# An antibody Fv against the ethanolamine utilization protein EutP

The binder covers a surface near the C-terminal end of bacterial EutP, made of two helices, a strand between them and the adjoining loops. Leucines and isoleucines lie there among glutamates and arginines, so an antibody meets both nonpolar and charged ground.

Target sequence: MNKILLVGKTGSGKTSLIQGLQDQKIIHKKTQAITFSGMFVDSPGEFLENRRLYPALMTSSVNCNIVALVQDSTVINSVFPPKFSSMFKKKIIGIITKVDKESSNPERAEKFLRRAGAEEIIRTSAMDKTGLELLRLSLT

Starting Fv: VH: EVQLQESGPGLVKPSETLSLTCTVSGDSIDWYTWNWIRQPPGRALEWMGYIKKGDITGYSLSLRSRITISRDTSKNQYSLRLSSVTAADTAMYYCALQKNYLGGMGYWGQGTTVTVSS VL: DIVLTQSPSSLSASVGDRVTITCRASESVTIKLKKKLHWFQQKPGKAPKLLIYLASFLESGVPSRFSGSGSGTDFTLTISSLQPEDFATYYCQQTASSSWTFGQGTKLEIK

Predicted starting complex, target first:
Amino acid sequence: MNKILLVGKTGSGKTSLIQGLQDQKIIHKKTQAITFSGMFVDSPGEFLENRRLYPALMTSSVNCNIVALVQDSTVINSVFPPKFSSMFKKKIIGIITKVDKESSNPERAEKFLRRAGAEEIIRTSAMDKTGLELLRLSLT
Amino acid sequence: EVQLQESGPGLVKPSETLSLTCTVSGDSIDWYTWNWIRQPPGRALEWMGYIKKGDITGYSLSLRSRITISRDTSKNQYSLRLSSVTAADTAMYYCALQKNYLGGMGYWGQGTTVTVSS
Amino acid sequence: DIVLTQSPSSLSASVGDRVTITCRASESVTIKLKKKLHWFQQKPGKAPKLLIYLASFLESGVPSRFSGSGSGTDFTLTISSLQPEDFATYYCQQTASSSWTFGQGTKLEIK
Repeated sequence: MNKILLVGKTGSGKTSLIQGLQDQKIIHKKTQAITFSGMFVDSPGEFLENRRLYPALMTSSVNCNIVALVQDSTVINSVFPPKFSSMFKKKIIGIITKVDKESSNPERAEKFLRRAGAEEIIRTSAMDKTGLELLRLSLT
Repeated sequence: EVQLQESGPGLVKPSETLSLTCTVSGDSIDWYTWNWIRQPPGRALEWMGYIKKGDITGYSLSLRSRITISRDTSKNQYSLRLSSVTAADTAMYYCALQKNYLGGMGYWGQGTTVTVSS
Repeated sequence: DIVLTQSPSSLSASVGDRVTITCRASESVTIKLKKKLHWFQQKPGKAPKLLIYLASFLESGVPSRFSGSGSGTDFTLTISSLQPEDFATYYCQQTASSSWTFGQGTKLEIK
């Protein structure tokens, strides 16, 4: 069974995405510590936002088969440096979130994720379940 | 939005090399999987090969000894060379893009006809 | 090469009919649970248009009357209520092996 580490900026929708993939009610909460939810490891956004905390991301990835980079489609800037994914040496998936939002720009988000080293990229919305079936397939 | 446009000579002599270029606009050739497909008149589609990031190529078994696909990232173009052509290589030639491993070839050029004749 | 055999090679149908086209592969096209079988529509003089990818996923902008199903070596494209604009040739394609192949095509004519 695959274990997946979710990495993304605070507010990118990682927790809501996990709830949607597990067919749970969407409850919007800020993730403040590493959280285990079945096959998912949800990391705090601060681990990505503070580069001094990158070793904590590395440590969190040790028991994971897949690292998923989560990019909010409504945000105009990326927190991922170029080739960010190379630090993990794991299978990398890109997840674009919030594609249901009017301010969404999935094309911009895709470019951010590709620069970070993701090549398998899925557009999703946890709110209306867009892309979740395809995403479950990519995580297999 | 990404667009693909095939270009090259419409007539090629037998035994020579067929050479086509696909010009890409609206997205970068640095990413994705870029394909060549052909279709002889009245016949089925035939996948010829692809090129992707790192200049990694894949070629159909039937064409592998005669085909080269390459890219020019500075011009945002990729190209097809098919050597030692015969009348059997007369076809409509398409370039096509697969953006995602979990997708299909969703973006196609309009095609260009190549006739192999003396 | 994986050989894709479509059935029928051609058919005629009326507007409103349910149409089924099959594609049989000479060997499995499933890689890590992913059914690497795709469906295309091609109208005369035009480039092919992707309809269905991974056997059953509908491409964006494709009408919902198109659907795909199948497993193992047997796959089906279904048009639930045929429209006049669906006159075309339909192709299946596999991307499971290192040498991708298309089926021979199915020509759909509207009565």

Numbering runs sequentially along each chain. Binder residues are marked VH or VL, and unmarked residues belong to EutP. Structures and outcomes alike are computational: a prediction, not an assay, decides each verdict.

At the start, VH W31 and VH Y32 in CDR-H1 rest against R114 on the first helix. In CDR-H3, VH N100 hydrogen-bonds to the strand backbone at I121, while VH L102 lies against E120, L134 and S138. VL Y53 and VL F57 cover the second helix around L134. Each step modifies the baseline, the best design so far, and is judged against it.

## Step 1: VH N100D, VH L102Y and VL L33P

VH N100 bonds to I121, VH L102 contacts E120, L134 and S138, and VL L33 in CDR-L1 grazes L137 and T140. Replacing them with aspartate, tyrosine and proline is computed to be strongly unfavorable, and the baseline stands.

The model cannot place this variant reliably. Aspartate lacks an amide donor, tyrosine adds bulk and proline constrains a loop, but their effects cannot be separated.

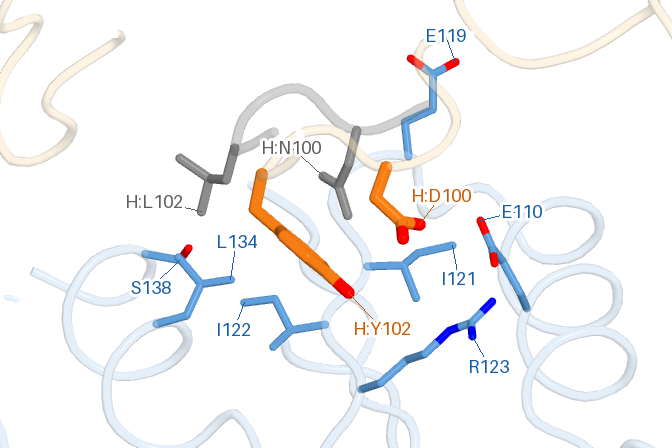
VH L102Y and VH N100D with target residues including I121, L134 and S138; in the close-ups, old side chains are gray, new ones orange and target residues blue. Only one of the repeated predictions is pictured each time, with dashes for its possible hydrogen bonds; the discussion ignores those that don't recur across predictions.

## Step 2: VH N100Y, VL L33S and VL F57H

Tyrosine replaces the amide that bonds to I121, serine replaces the leucine near L137, and histidine replaces VL F57, the CDR-L2 ring lying on E133, L134 and L137. The variant ranks far worse and is dropped.

No dependable binding mode emerges. A more polar ring may suit the target's leucines poorly, though the other replacements could equally be responsible.

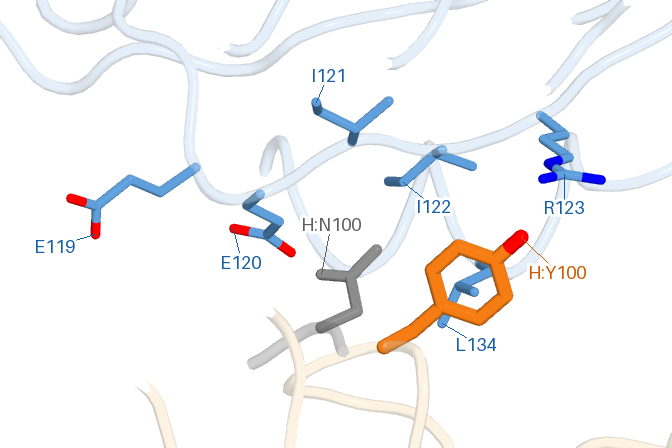
VH N100Y with target residues including E119, E120, I121 and I122.

## Step 3: VH Y32H, VL L33K and VL Y53D

VH Y32 leans on R114, VL L33 skims L137 and T140, and the framework residue VL Y53 covers L134. With histidine, lysine and aspartate in their places, predicted binding is greatly reduced, so the starting design remains the baseline.

The complex is too uncertain for contacts to be read. Putting a charge against nonpolar L134 is one plausible cost among several.

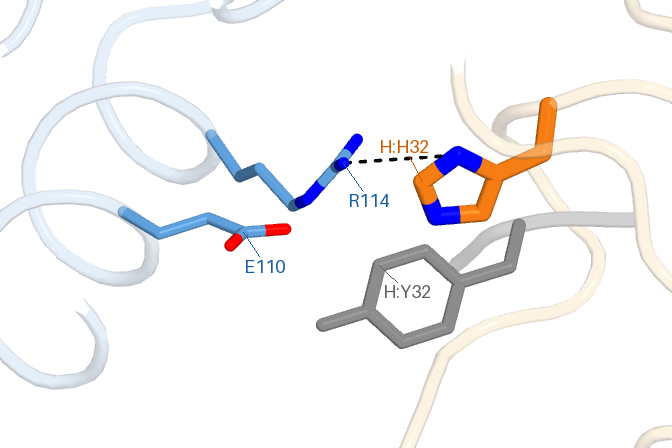
VH Y32H with target residues E110 and R114.

## Step 4: VH W31D

The tryptophan packs against R114, and its replacement is small and acidic. This design comes out far behind in the prediction and is discarded.

Although aspartate could in principle pair with arginine, the model finds no convincing arrangement. The broad indole face, well suited to lying against an arginine, probably supplies something that opposite charge cannot.

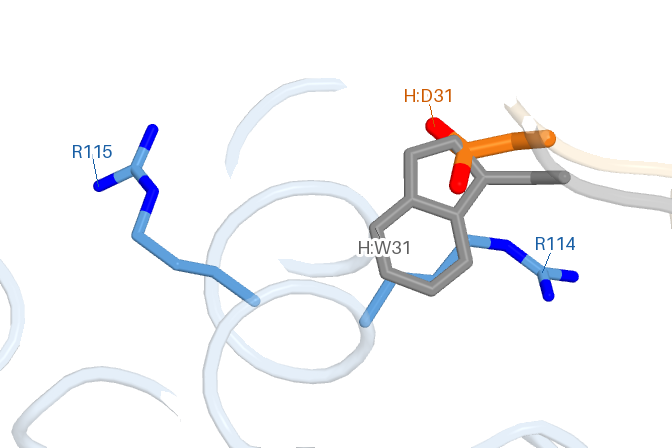
VH W31D with target residues R114 and R115.

## Step 5: VL L33E

The leucine makes only glancing contact with L137 and T140. With glutamate here, predicted binding is improved, and the variant becomes the baseline.

VL E33 forms a salt bridge with R136, and neighboring VL K34 gains a hydrogen bond to the backbone of L137. The likely benefit is that an underused position now reaches a complementary charge on the helix.

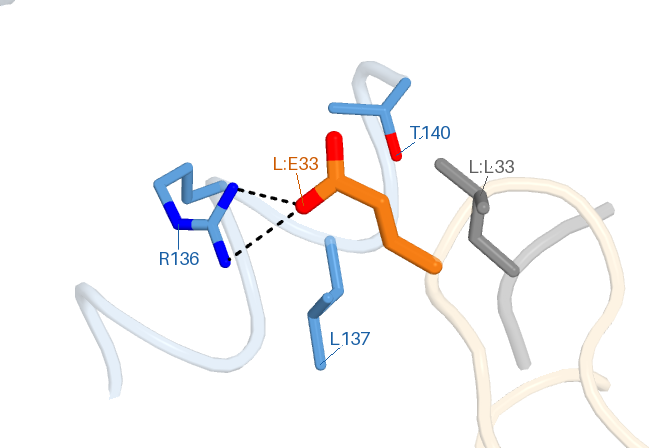
VL L33E with target residues R136, L137 and T140.

## Step 6: VH N100Q

In the new baseline, the asparagine touches E120 and bonds to the I121 backbone. Lengthening it to glutamine leaves predicted binding essentially unchanged, and the replacement is not kept.

The I121 bond survives, while the packing on E120 and a bond from the VH L102 backbone to E120 disappear. Either amide seems adequate here.

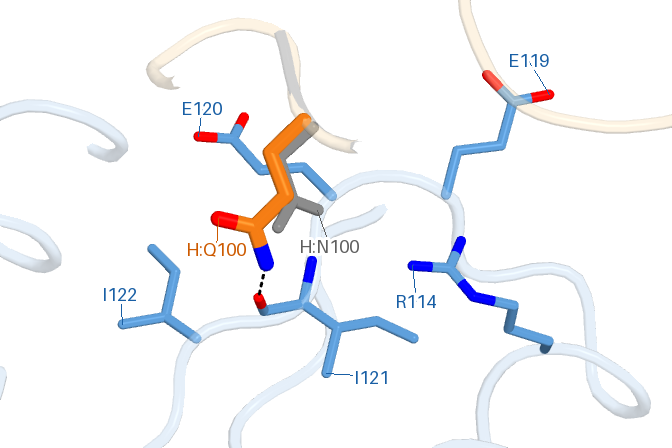
VH N100Q with target residues including E119, E120 and I121.

## Step 7: VH L102R

The leucine sits against E120, L134, L137 and S138, and its backbone bonds to E120. Arginine is computed to be highly unfavorable, so the baseline is retained.

VH R102 holds no consistent contact with the target, and VL K34 loses a bond to the T140 backbone. A long, charged side chain probably fits badly beside the target's leucines, despite the nearby glutamate.

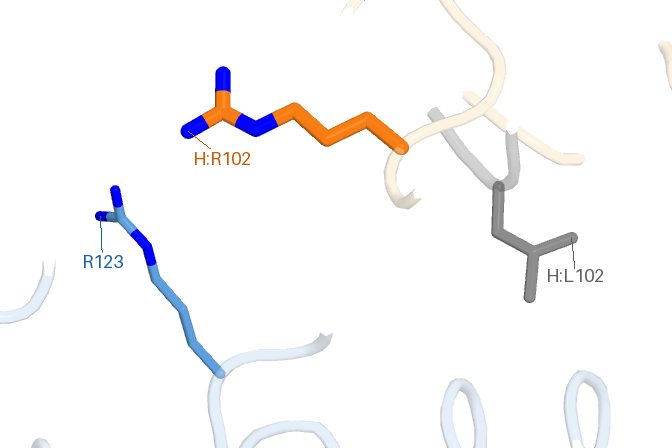
VH L102R with target residue R123, the previous binder overlaid on the new pose.

## Step 8: VH Y101E

This CDR-H3 tyrosine bonds to E120 through its backbone. The glutamate variant ranks about level with the baseline and is not adopted.

The same bond persists. Because main-chain atoms make the contact, the side chain apparently matters little in this arrangement of the loop.

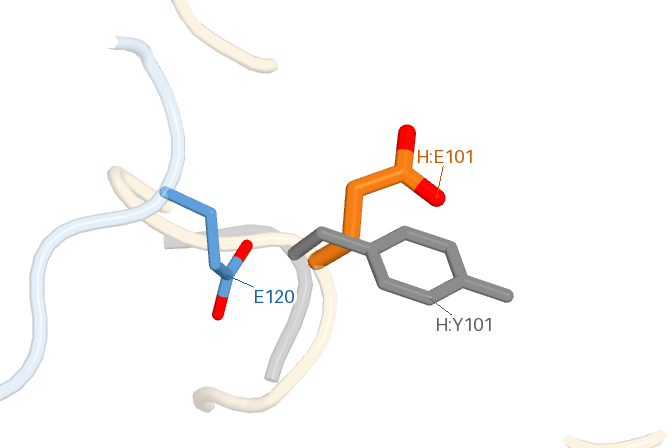
VH Y101E with target residue E120.

## Step 9: VL E33N

The glutamate is paired with R136, and its replacement is shorter and neutral. The design ranks worse, so glutamate stays.

Asparagine merely brushes L137. The salt bridge is gone, and VH L102 also loses its bond to E120 and its contact with L137. Together with the leucine result, this suggests that the position rewards charge and reach more than polarity alone.

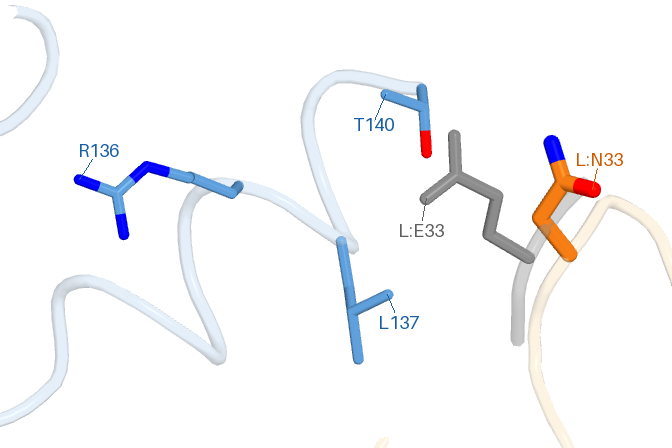
VL E33N with target residues R136, L137 and T140.

## Step 10: VH Y32R, VH N100Q and VH Y101E

In the baseline, VH Y32 both packs on and hydrogen-bonds to R114, VH N100 engages E120 and I121, and the VH Y101 backbone bonds to E120. With all three replaced, the prediction shows no clear change, and the baseline holds.

Both CDR-H3 positions keep their contacts. VH R32 brings positive charge close to R114, which should be repulsive, and the contacts do not explain why no net penalty appears.

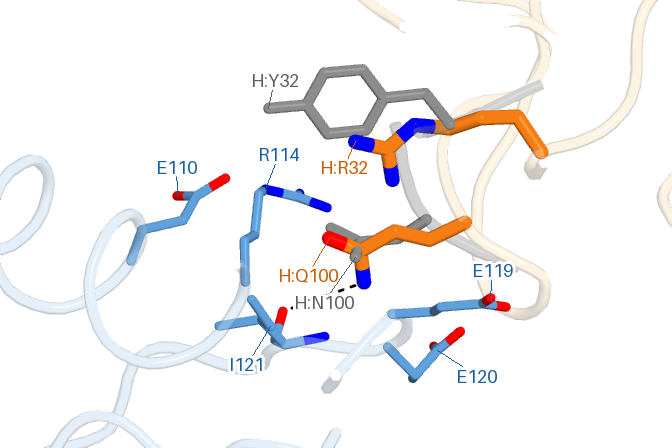
VH N100Q and VH Y32R with target residues including E110, R114, E120 and I121.

## Step 11: VH Y32R, VH N100Q and VH L102T

The tyrosine on R114 and the asparagine bonded to I121 are again replaced, now together with the leucine that spans E120, L134, L137 and S138. This combination comes out behind in the prediction and is set aside.

The binder shifts. VH Q100 gives up I121 for a backbone bond to E120, and VH T102 keeps its E120 bond but packs on I122. VH I29 meets E119 and VH Y101 meets K91 and S138, while VH K53 loses a salt bridge with E119. With VH R32 still near R114, the new contacts apparently fail to repay the losses.

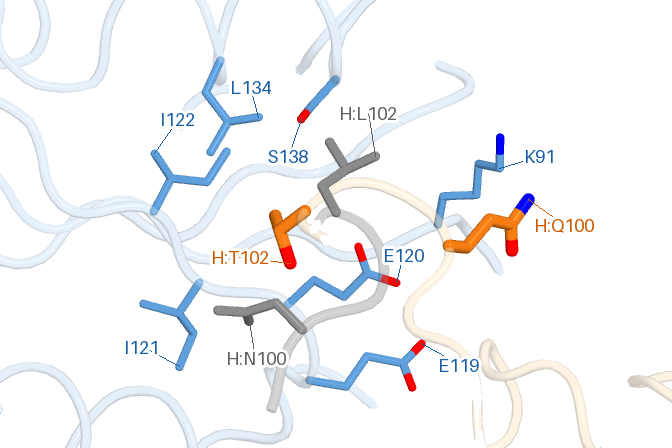
VH L102T and VH N100Q with target residues including E119, E120, I121, I122 and L134.

## Step 12: VH N100Q, VH Y101E and VH L102T

These consecutive CDR-H3 residues supply the I121 bond, the backbone bonds to E120 and the leucine's contact with the second helix. Replacing them together is computed to be favorable, and all three carry into the new baseline.

The roles in the loop change. VH E101 now bonds to the I121 backbone and lies along E120, I121 and I122, while VH Q100 only grazes E119 and E120, and VH T102 grazes L134. VL K34 trades its bonds to the L137 and T140 backbones for one to S138. VH K53 loses its salt bridge, and VH K99 approaches the like-charged R123.

A smaller residue at VH 102 may let the glutamate settle against the strand. The gain belongs to the combination, however, since the glutamine and glutamate were each neutral alone, and threonine also appeared in a losing variant.

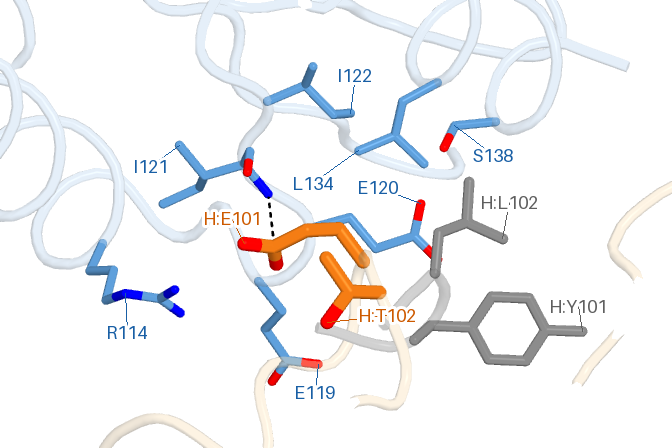
VH Y101E and VH L102T with target residues including E120, I121, I122 and L134.

## Step 13: VH Y32Q, VH K99I and VL L54Q

VH Y32 now bonds to E110 while packing on R114, VH K99 in CDR-H3 sits near R123, and VL L54 in CDR-L2 lightly touches L134. The triple replacement ranks much worse and is not retained.

The binder's placement becomes unreliable. Any relief from removing the repulsion is apparently outweighed, perhaps by loss of the tyrosine ring or by altered loop shape.

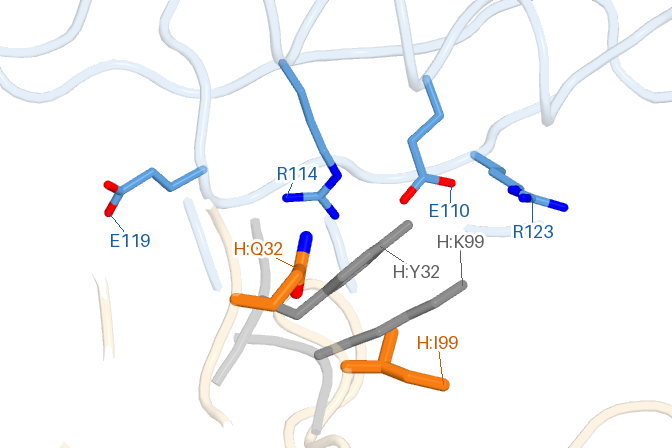
VH Y32Q and VH K99I with target residues E110, R114, E119 and R123, the variant overlaid on the earlier pose.

## Step 14: VH E101H

The glutamate lies along E120, I121 and I122 and bonds to the I121 backbone. With histidine, predicted binding is sharply reduced, and the baseline is kept.

Histidine preserves the bond and packing at I121 but loses E120 and I122, while VL K34 gains a salt bridge with E120. The ring may follow the strand less well in this remodeled loop, although the contacts only partly explain so large a drop.

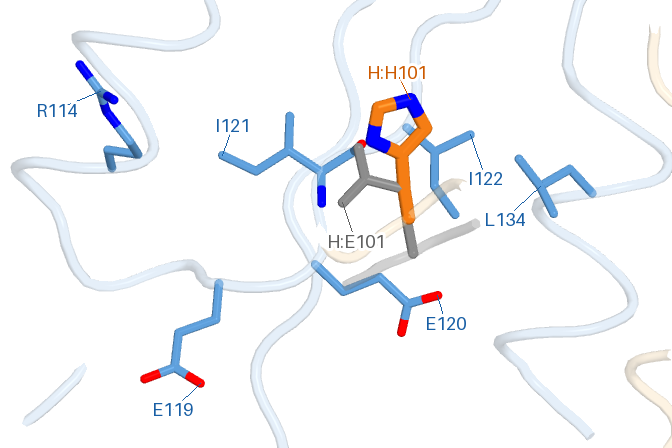
VH E101H with target residues including E120, I121 and I122.

## The resulting design

The best design comes from step 12 and carries VH N100Q, VH Y101E, VH L102T and VL L33E. It ranks far better than the start, and its predicted interface is of moderate confidence.

Final Fv: VH: EVQLQESGPGLVKPSETLSLTCTVSGDSIDWYTWNWIRQPPGRALEWMGYIKKGDITGYSLSLRSRITISRDTSKNQYSLRLSSVTAADTAMYYCALQKQETGGMGYWGQGTTVTVSS VL: DIVLTQSPSSLSASVGDRVTITCRASESVTIKEKKKLHWFQQKPGKAPKLLIYLASFLESGVPSRFSGSGSGTDFTLTISSLQPEDFATYYCQQTASSSWTFGQGTKLEIK

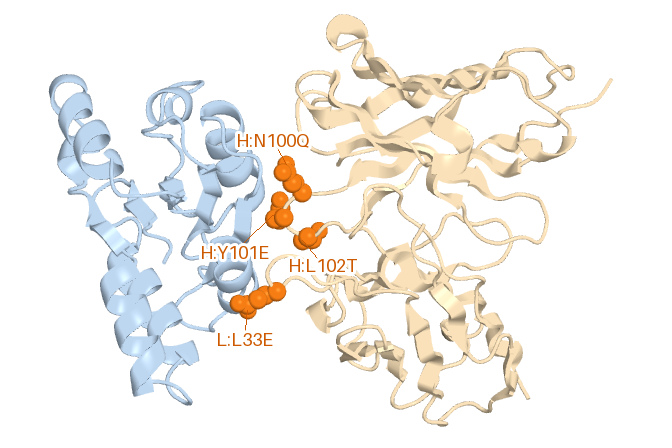
The whole final complex, with the target pale blue, the binder pale orange and side chains that differ from the start as orange spheres.

## What EutP wants from a binder

The predictions favor a broad aromatic at VH 31 against R114 and glutamate at VL 33 opposite R136. VH Y32 also covers R114, although arginine there was tolerated in one combination. VL Y53 and VL F57 provide aromatic cover around L134, and VL K34 contacts L137 and S138, though none of these was tested alone.

Along the strand, the predictions favor a hydrogen bond to the I121 backbone, best supplied by VH E101 flanked by glutamine and threonine. These CDR-H3 positions are best treated as a unit. The replacements to avoid are aspartate at VH 31, arginine at VH 102, a short neutral amide at VL 33, and histidine at VH 101 in the remodeled loop.